# Reshaping a minibinder for a DauR-like helix-turn-helix domain

A histidine, whose ring can both pack against side chains and form hydrogen bonds, projects from a helix of the target, with a leucine and an arginine on the following turns. The target is a transcriptional regulator DauR-like HTH domain-containing protein from Enterobacterales, and its designed partner is a 71-residue minibinder. All structures and outcomes here come from computation rather than experiment.

Target sequence: MTQTLEFTIEEVSADRNVANNMKNRQIVLNLYEKGIFDIKDAINQVADRLNISKHTVYLYIRQFKSEDIQGQER

Starting binder: MSAAQKRFDRFMDNVKSEEAIDLIYDAADKYLKNGEAGGEAFLASIRPKLSDSDFKRIRMGTLLFVAAHNQ

In silico complex, binder last:
Amino acid sequence: MTQTLEFTIEEVSADRNVANNMKNRQIVLNLYEKGIFDIKDAINQVADRLNISKHTVYLYIRQFKSEDIQGQER
Amino acid sequence: MSAAQKRFDRFMDNVKSEEAIDLIYDAADKYLKNGEAGGEAFLASIRPKLSDSDFKRIRMGTLLFVAAHNQ
Repeated sequence: MTQTLEFTIEEVSADRNVANNMKNRQIVLNLYEKGIFDIKDAINQVADRLNISKHTVYLYIRQFKSEDIQGQER
Repeated sequence: MSAAQKRFDRFMDNVKSEEAIDLIYDAADKYLKNGEAGGEAFLASIRPKLSDSDFKRIRMGTLLFVAAHNQ
């Protein structure tokens, strides 16, 4: 998990198309797509690493689940 | 954490009602999807179901999230 988290942070941080205030949301999205949040305590670990509230991470995940980027046709 | 993230985190940790937490999350989701107009529309839709104090707490949590998200 730690290697995937650090790679994702570096990838998004380097992306000039992602605004600074959107980088945390994009990191969480990328991690969500990789299935990281199936891991126990992943929300808290990601929140600690990104230095944001666990509630913010949970909100992003909750939104992504409801939208299901690849299942919007439901 | 930024000051905005700390305020949101502390506020949410002090909300004891799971229903209130869920409503804050629902409203925050509308702000993320549809911007201010969407978030305000959602808050208006729940306002008649709540006491003034409960509504104000849900609105405050939502606005703290928006500030934290935008920094």

Each step makes substitutions in the parent, the best design so far. Residues belong to the binder unless identified as the target's.

## Step 1: Gln5Trp

Gln5, in helix 1, rests against target Ile52 and hydrogen-bonds to target Thr56 and the backbone of target Ser53. The computed verdict on tryptophan is a loss. The variant has no reliable placement, perhaps because the indole is too bulky here, and Gln5 stays.

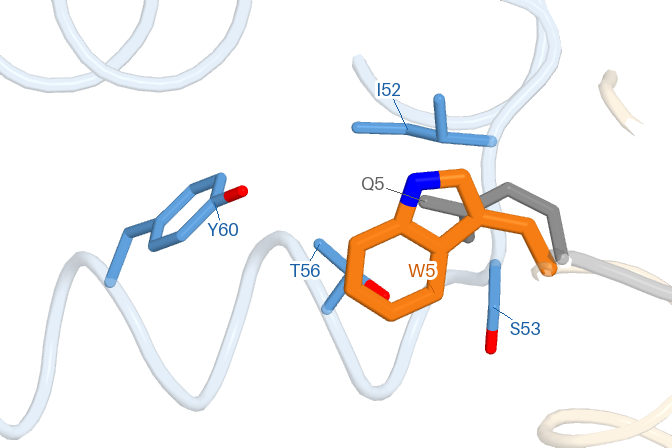
Gln5Trp overlaid on the parent's pose near target Ile52, Ser53 and Thr56, with the old side chain gray, the new one orange and target residues blue. Dashes in these pictures mark polar contacts in a single prediction; only those that persist from model to model count as bonds in the text.

## Step 2: Lys33Glu

Lys33, in helix 2, hydrogen-bonds to target Ser66. According to the model, reversing its charge likely has little effect on binding. Glu33 only grazes target Gln63, while Asp29 gains a salt bridge to target Arg62 that may offset the lost bond. The parent is kept.

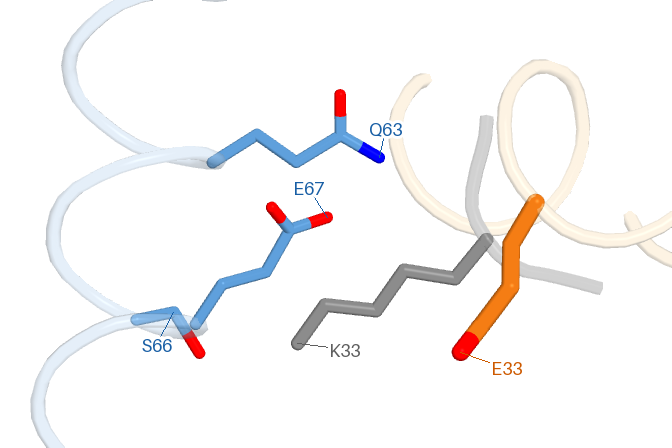
Lys33Glu beside target Gln63, Ser66 and Glu67.

## Step 3: Ile21Lys

Ile21, in helix 2, makes no lasting contact with the target. In the lysine variant, predicted recognition improves over the parent, and the substitution is carried forward. Lys21 makes no lasting contact either, so the contacts do not explain the gain.

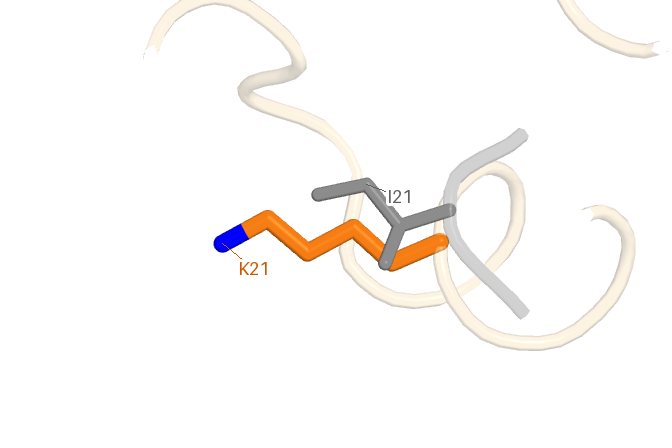
Ile21Lys, with no target residue close enough to draw.

## Step 4: Met1Thr/Asp9Asn/Tyr25Ile/Asp29His

Met1 lies along the target loop from Asn51 to Ser53, and Asp9 in helix 1 hydrogen-bonds to that serine. In helix 2, Tyr25 hydrogen-bonds to target His55 and packs against target Tyr58, Leu59 and Arg62, while Asp29 brushes target Gln63.

The computed verdict is a large loss, and the parent stands. No dependable pose emerges. Disturbing both helices probably removes too much support, but no single substitution can be blamed.

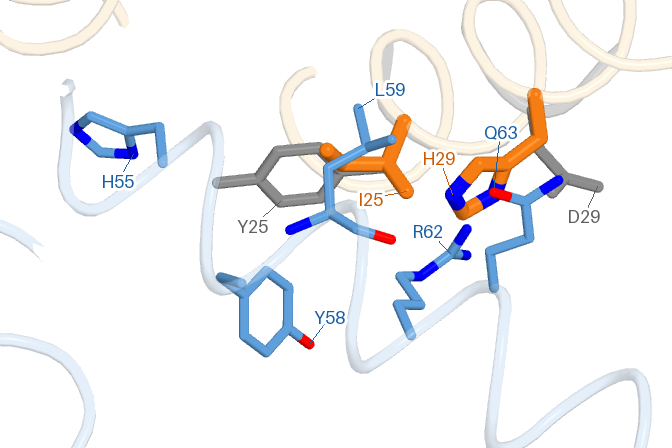
Tyr25Ile and Asp29His overlaid on the parent's pose near target His55, Leu59, Arg62 and Gln63.

## Step 5: Tyr25Ser

Serine removes the ring that spans the target helix from His55 to Arg62. The model suggests that binding is likely about the same, so Tyr25 stays.

Ser25 still touches target Leu59 and Arg62, hydrogen-bonds to the leucine's backbone, and uses its own backbone to bond to target Gln63. Phe8 takes over from Ala28 against target Leu59, and Asp29 approaches the like-charged target Glu67. The new contacts may compensate for the missing ring.

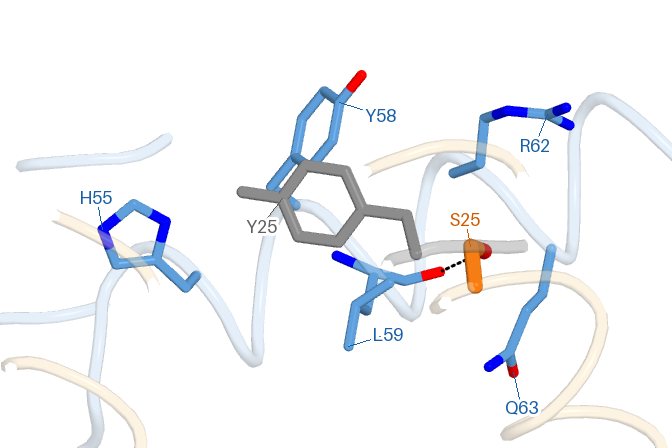
Tyr25Ser beside target His55, Tyr58, Leu59, Arg62 and Gln63.

## Step 6: Lys33Glu

In the parent carrying Lys21, Lys33 only skims target Gln63, Ser66, Glu67 and Gln70. With glutamate, predicted recognition roughly equals that of the parent, which is retained. Glu33 sits near target Glu67, but repulsion is presumably mild at this edge of the interface.

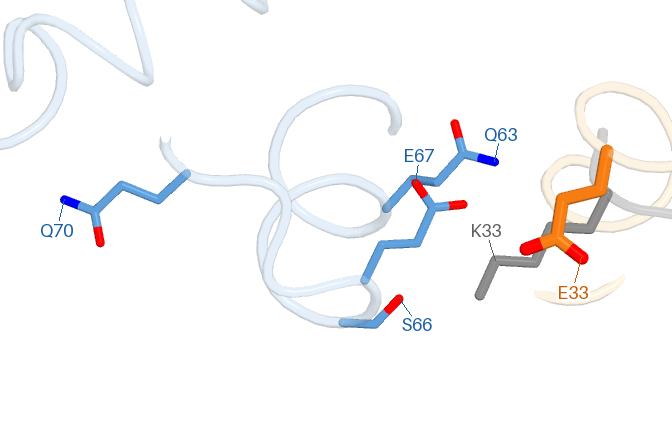
Lys33Glu beside target Gln63, Ser66, Glu67 and Gln70.

## Step 7: Asp13Gln/Phe65Met

Asp13, in helix 1, forms a salt bridge with target Lys54 and a hydrogen bond with target His55. Phe65, in helix 4, leans on target Leu59. The predicted result is a large loss, and the pair is dropped. The binder cannot be placed with confidence, which could reflect the missing charge, the exchange of a rigid ring for a flexible chain, or both.

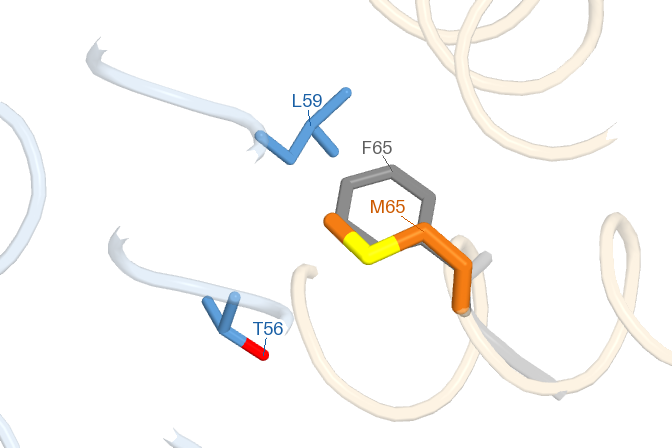
Phe65Met beside target Thr56 and Leu59.

## Step 8: Asp22Lys/Tyr25Arg

Both helix 2 residues meet target Arg62, Asp22 lightly and Tyr25 as part of its broad contact. By the model's account, the pair likely weakens binding severely, so the parent remains. No convincing pose is found. Added positive charge plausibly repels the target arginine, although neither substitution is tested alone.

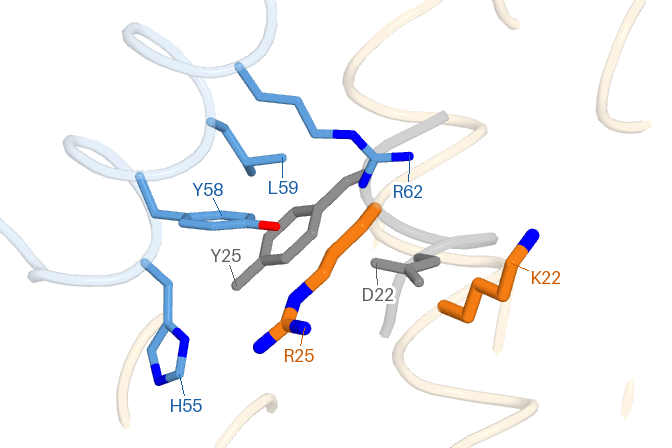
Asp22Lys and Tyr25Arg beside target His55, Tyr58, Leu59 and Arg62.

## Step 9: Asp9Lys/Asp22Glu

Asp9 hydrogen-bonds to target Ser53, and Asp22 just reaches target Arg62. In this variant, predicted recognition is poorer than in the parent, and neither substitution is kept.

Glu22 gains a salt bridge to target Arg62. However, Lys9 touches target Ser53 without the hydrogen bond, and Asp13 loses its bridge to target Lys54. The losses on helix 1 appear to outweigh the new ion pair.

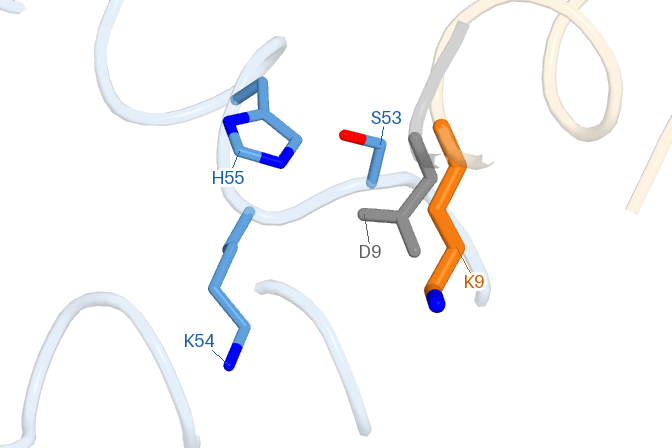
Asp9Lys beside target Ser53, Lys54 and His55.

## Step 10: Phe8Ile/Asp13Pro/Asp26Leu/Ala28Gly

In helix 1, Phe8 covers target His55 and Thr56, and Asp13 engages target Lys54 and His55. In helix 2, Asp26 pairs with target Arg62 and Ala28 touches target Leu59.

The computed verdict is a large loss, leaving the parent in place. The variant finds no trustworthy pose. It gives up salt-bridging carboxylates, and proline and glycine tend to destabilize helices, so both interface and fold may suffer.

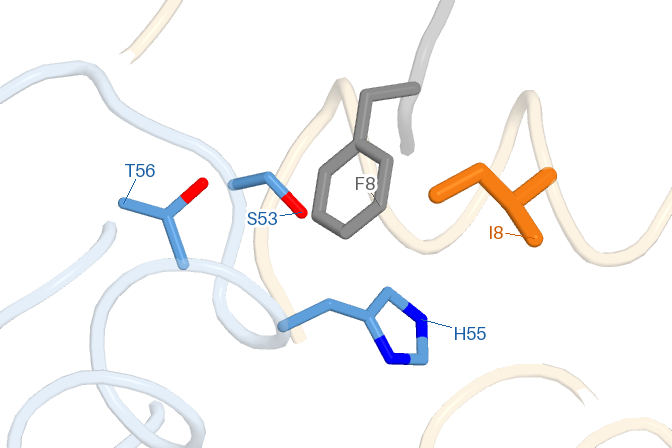
Phe8Ile overlaid on the parent's pose near target Ser53, His55 and Thr56.

## Step 11: Gln5Asp/Asp29Ser

Gln5 hydrogen-bonds to target Ser53 and Thr56, while Asp29 scarcely meets target Gln63. The model indicates that the pair likely enhances binding, and this variant becomes the parent.

Ser29 packs against target Gln63 and bonds to it through the binder backbone. Asp5 only brushes the target loop, and Ala28 leaves target Leu59. A small neutral residue may fit better at position 29, or an acid at position 5 may suit the basic site, but their contributions cannot be separated.

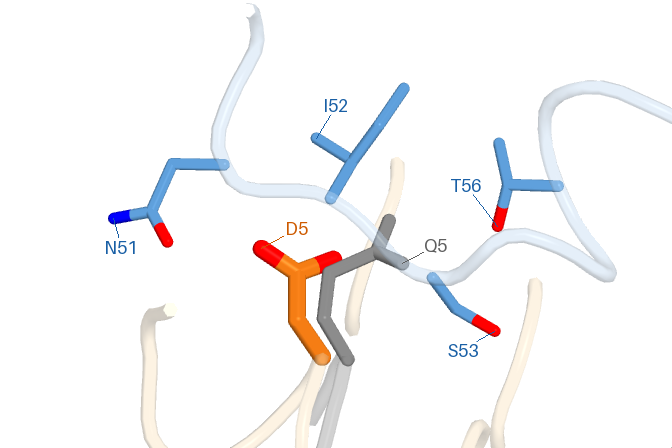
Gln5Asp beside target Asn51, Ile52, Ser53 and Thr56.

## Step 12: Glu18Lys

Glu18, in helix 2, has no persistent target contact. Predicted recognition in the lysine variant about matches that of the parent, which is kept. Lys18 also stays clear of the target, which may be why its charge matters little. Elsewhere, Asp22 settles against target Arg62 and Phe8 leaves target Thr56.

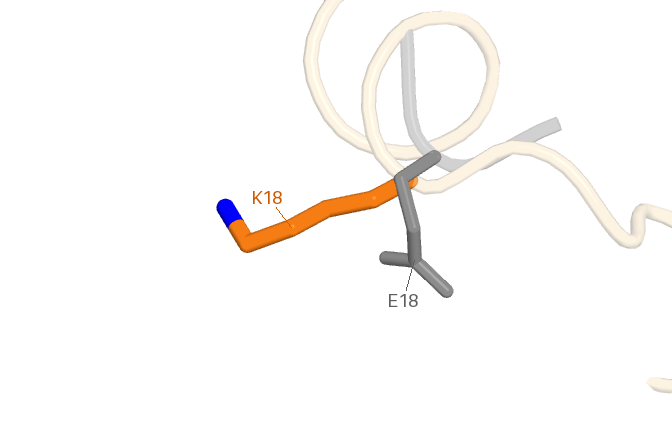
Glu18Lys, with no target residue near enough to show.

## Step 13: Asp26Glu/Lys33Glu

Asp26 forms a salt bridge with target Arg62, and Lys33 grazes target Gln63. The computed verdict is a loss, so both are retained.

Glu26 keeps the charge but loses the bridge. Glu33 hydrogen-bonds to target Gln63 while lying near the acidic target Glu67. Because Lys33Glu alone is neutral in earlier parents, the extra length at position 26 is the likelier cause, though it is not isolated.

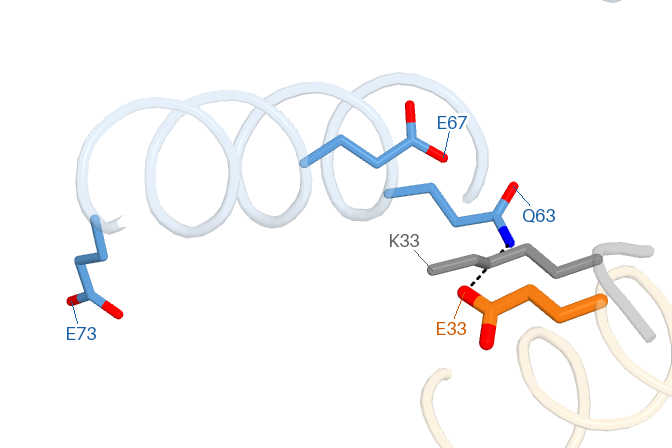
Lys33Glu beside target Gln63, Glu67 and Glu73.

## Step 14: Val15Glu/Glu18Lys/Ala20Val/Thr62Ser

Val15 lies in a loop, Glu18 and Ala20 in helix 2, and Thr62 in helix 4, all without stable target contacts. From what the model says, the combination likely strengthens binding, and it is carried forward.

The new residues also stay off the target, but Asp22 now packs against target Arg62 and Lys33 hydrogen-bonds to target Gln72. A subtle adjustment of helix 2 may be responsible. Glu18Lys alone is neutral, so at least one other substitution seems necessary.

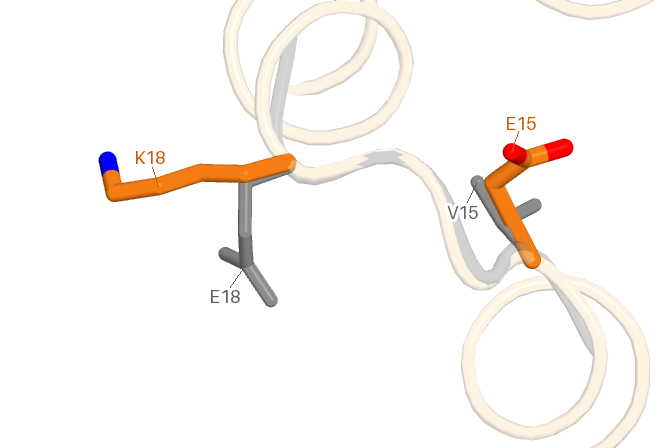
Val15Glu and Glu18Lys, with no target residue close enough to draw.

## Step 15: Met1Ser/Asp9Gln/Met12His/His69Asn

Met1 and Asp9 hold the target loop, Met12 in helix 1 rests on target His55, and His69 in helix 4 skims target Asn21, Met22 and Tyr60. Predicted recognition is far poorer than in the parent, which stands. No reliable pose remains, possibly because several neighboring contacts around target Ser53 and His55 are disturbed together.

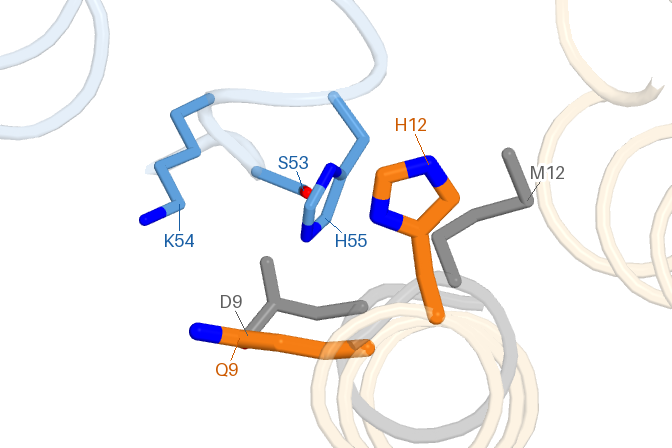
Asp9Gln and Met12His beside target Ser53, Lys54 and His55.

## Step 16: Tyr25Phe

Phenylalanine lacks the hydroxyl through which Tyr25 bonds to target His55. The computed verdict is neutral, and tyrosine stays. Phe25 preserves the packing against target Tyr58, Leu59 and Arg62, suggesting that the hydrogen bond adds little.

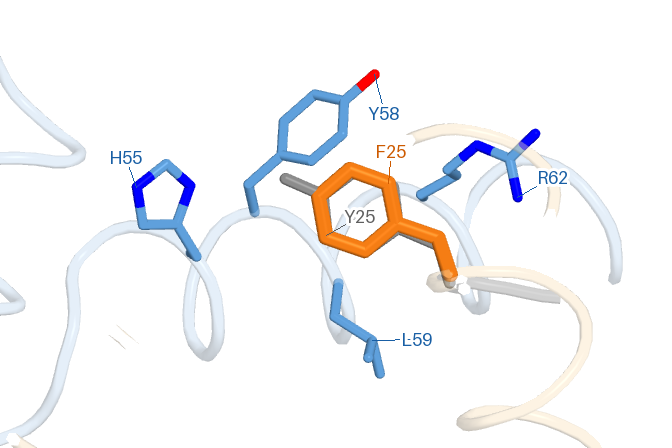
Tyr25Phe beside target His55, Tyr58, Leu59 and Arg62.

## The substitutions combined

The best design comes from step 14 and carries Gln5Asp/Val15Glu/Glu18Lys/Ala20Val/Ile21Lys/Asp29Ser/Thr62Ser. It is predicted to bind far better than the starting design, and its interface is modelled with confidence.

Final binder: MSAADKRFDRFMDNEKSKEVKDLIYDAASKYLKNGEAGGEAFLASIRPKLSDSDFKRIRMGSLLFVAAHNQ

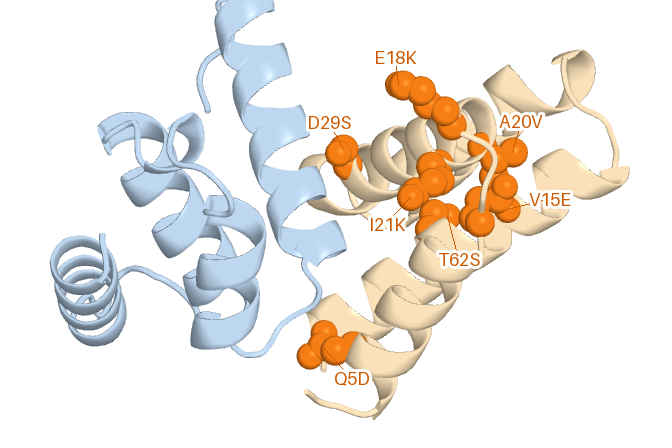
The final complex, with the target pale blue, the binder pale orange and side chains that differ from the start as orange spheres.

## What this target wants from a binder

The predictions favor short acidic side chains facing the target's polar and basic groups: Asp9 at target Ser53, Asp13 at target Lys54 and His55, and Asp22 and Asp26 at target Arg62. Nonpolar packing completes the interface, with Met1 on the target loop, Phe8 and Met12 on target His55, Leu32 on target Tyr60, and Phe65 on target Thr56 and Leu59. These preferences rest on modelled contacts and grouped substitutions, so their individual weights are uncertain.

Position 25 is central but accepts tyrosine, phenylalanine or serine, and position 33 tolerates either charge when changed alone. The predicted gains come from the pairing of Asp5 with Ser29 and from positions away from the contact surface.

The predictions disfavor tryptophan at position 5, along with combinations that put positive charge near target Lys54 or Arg62, lengthen Asp26, introduce helix-breaking residues, or replace several central contacts at once.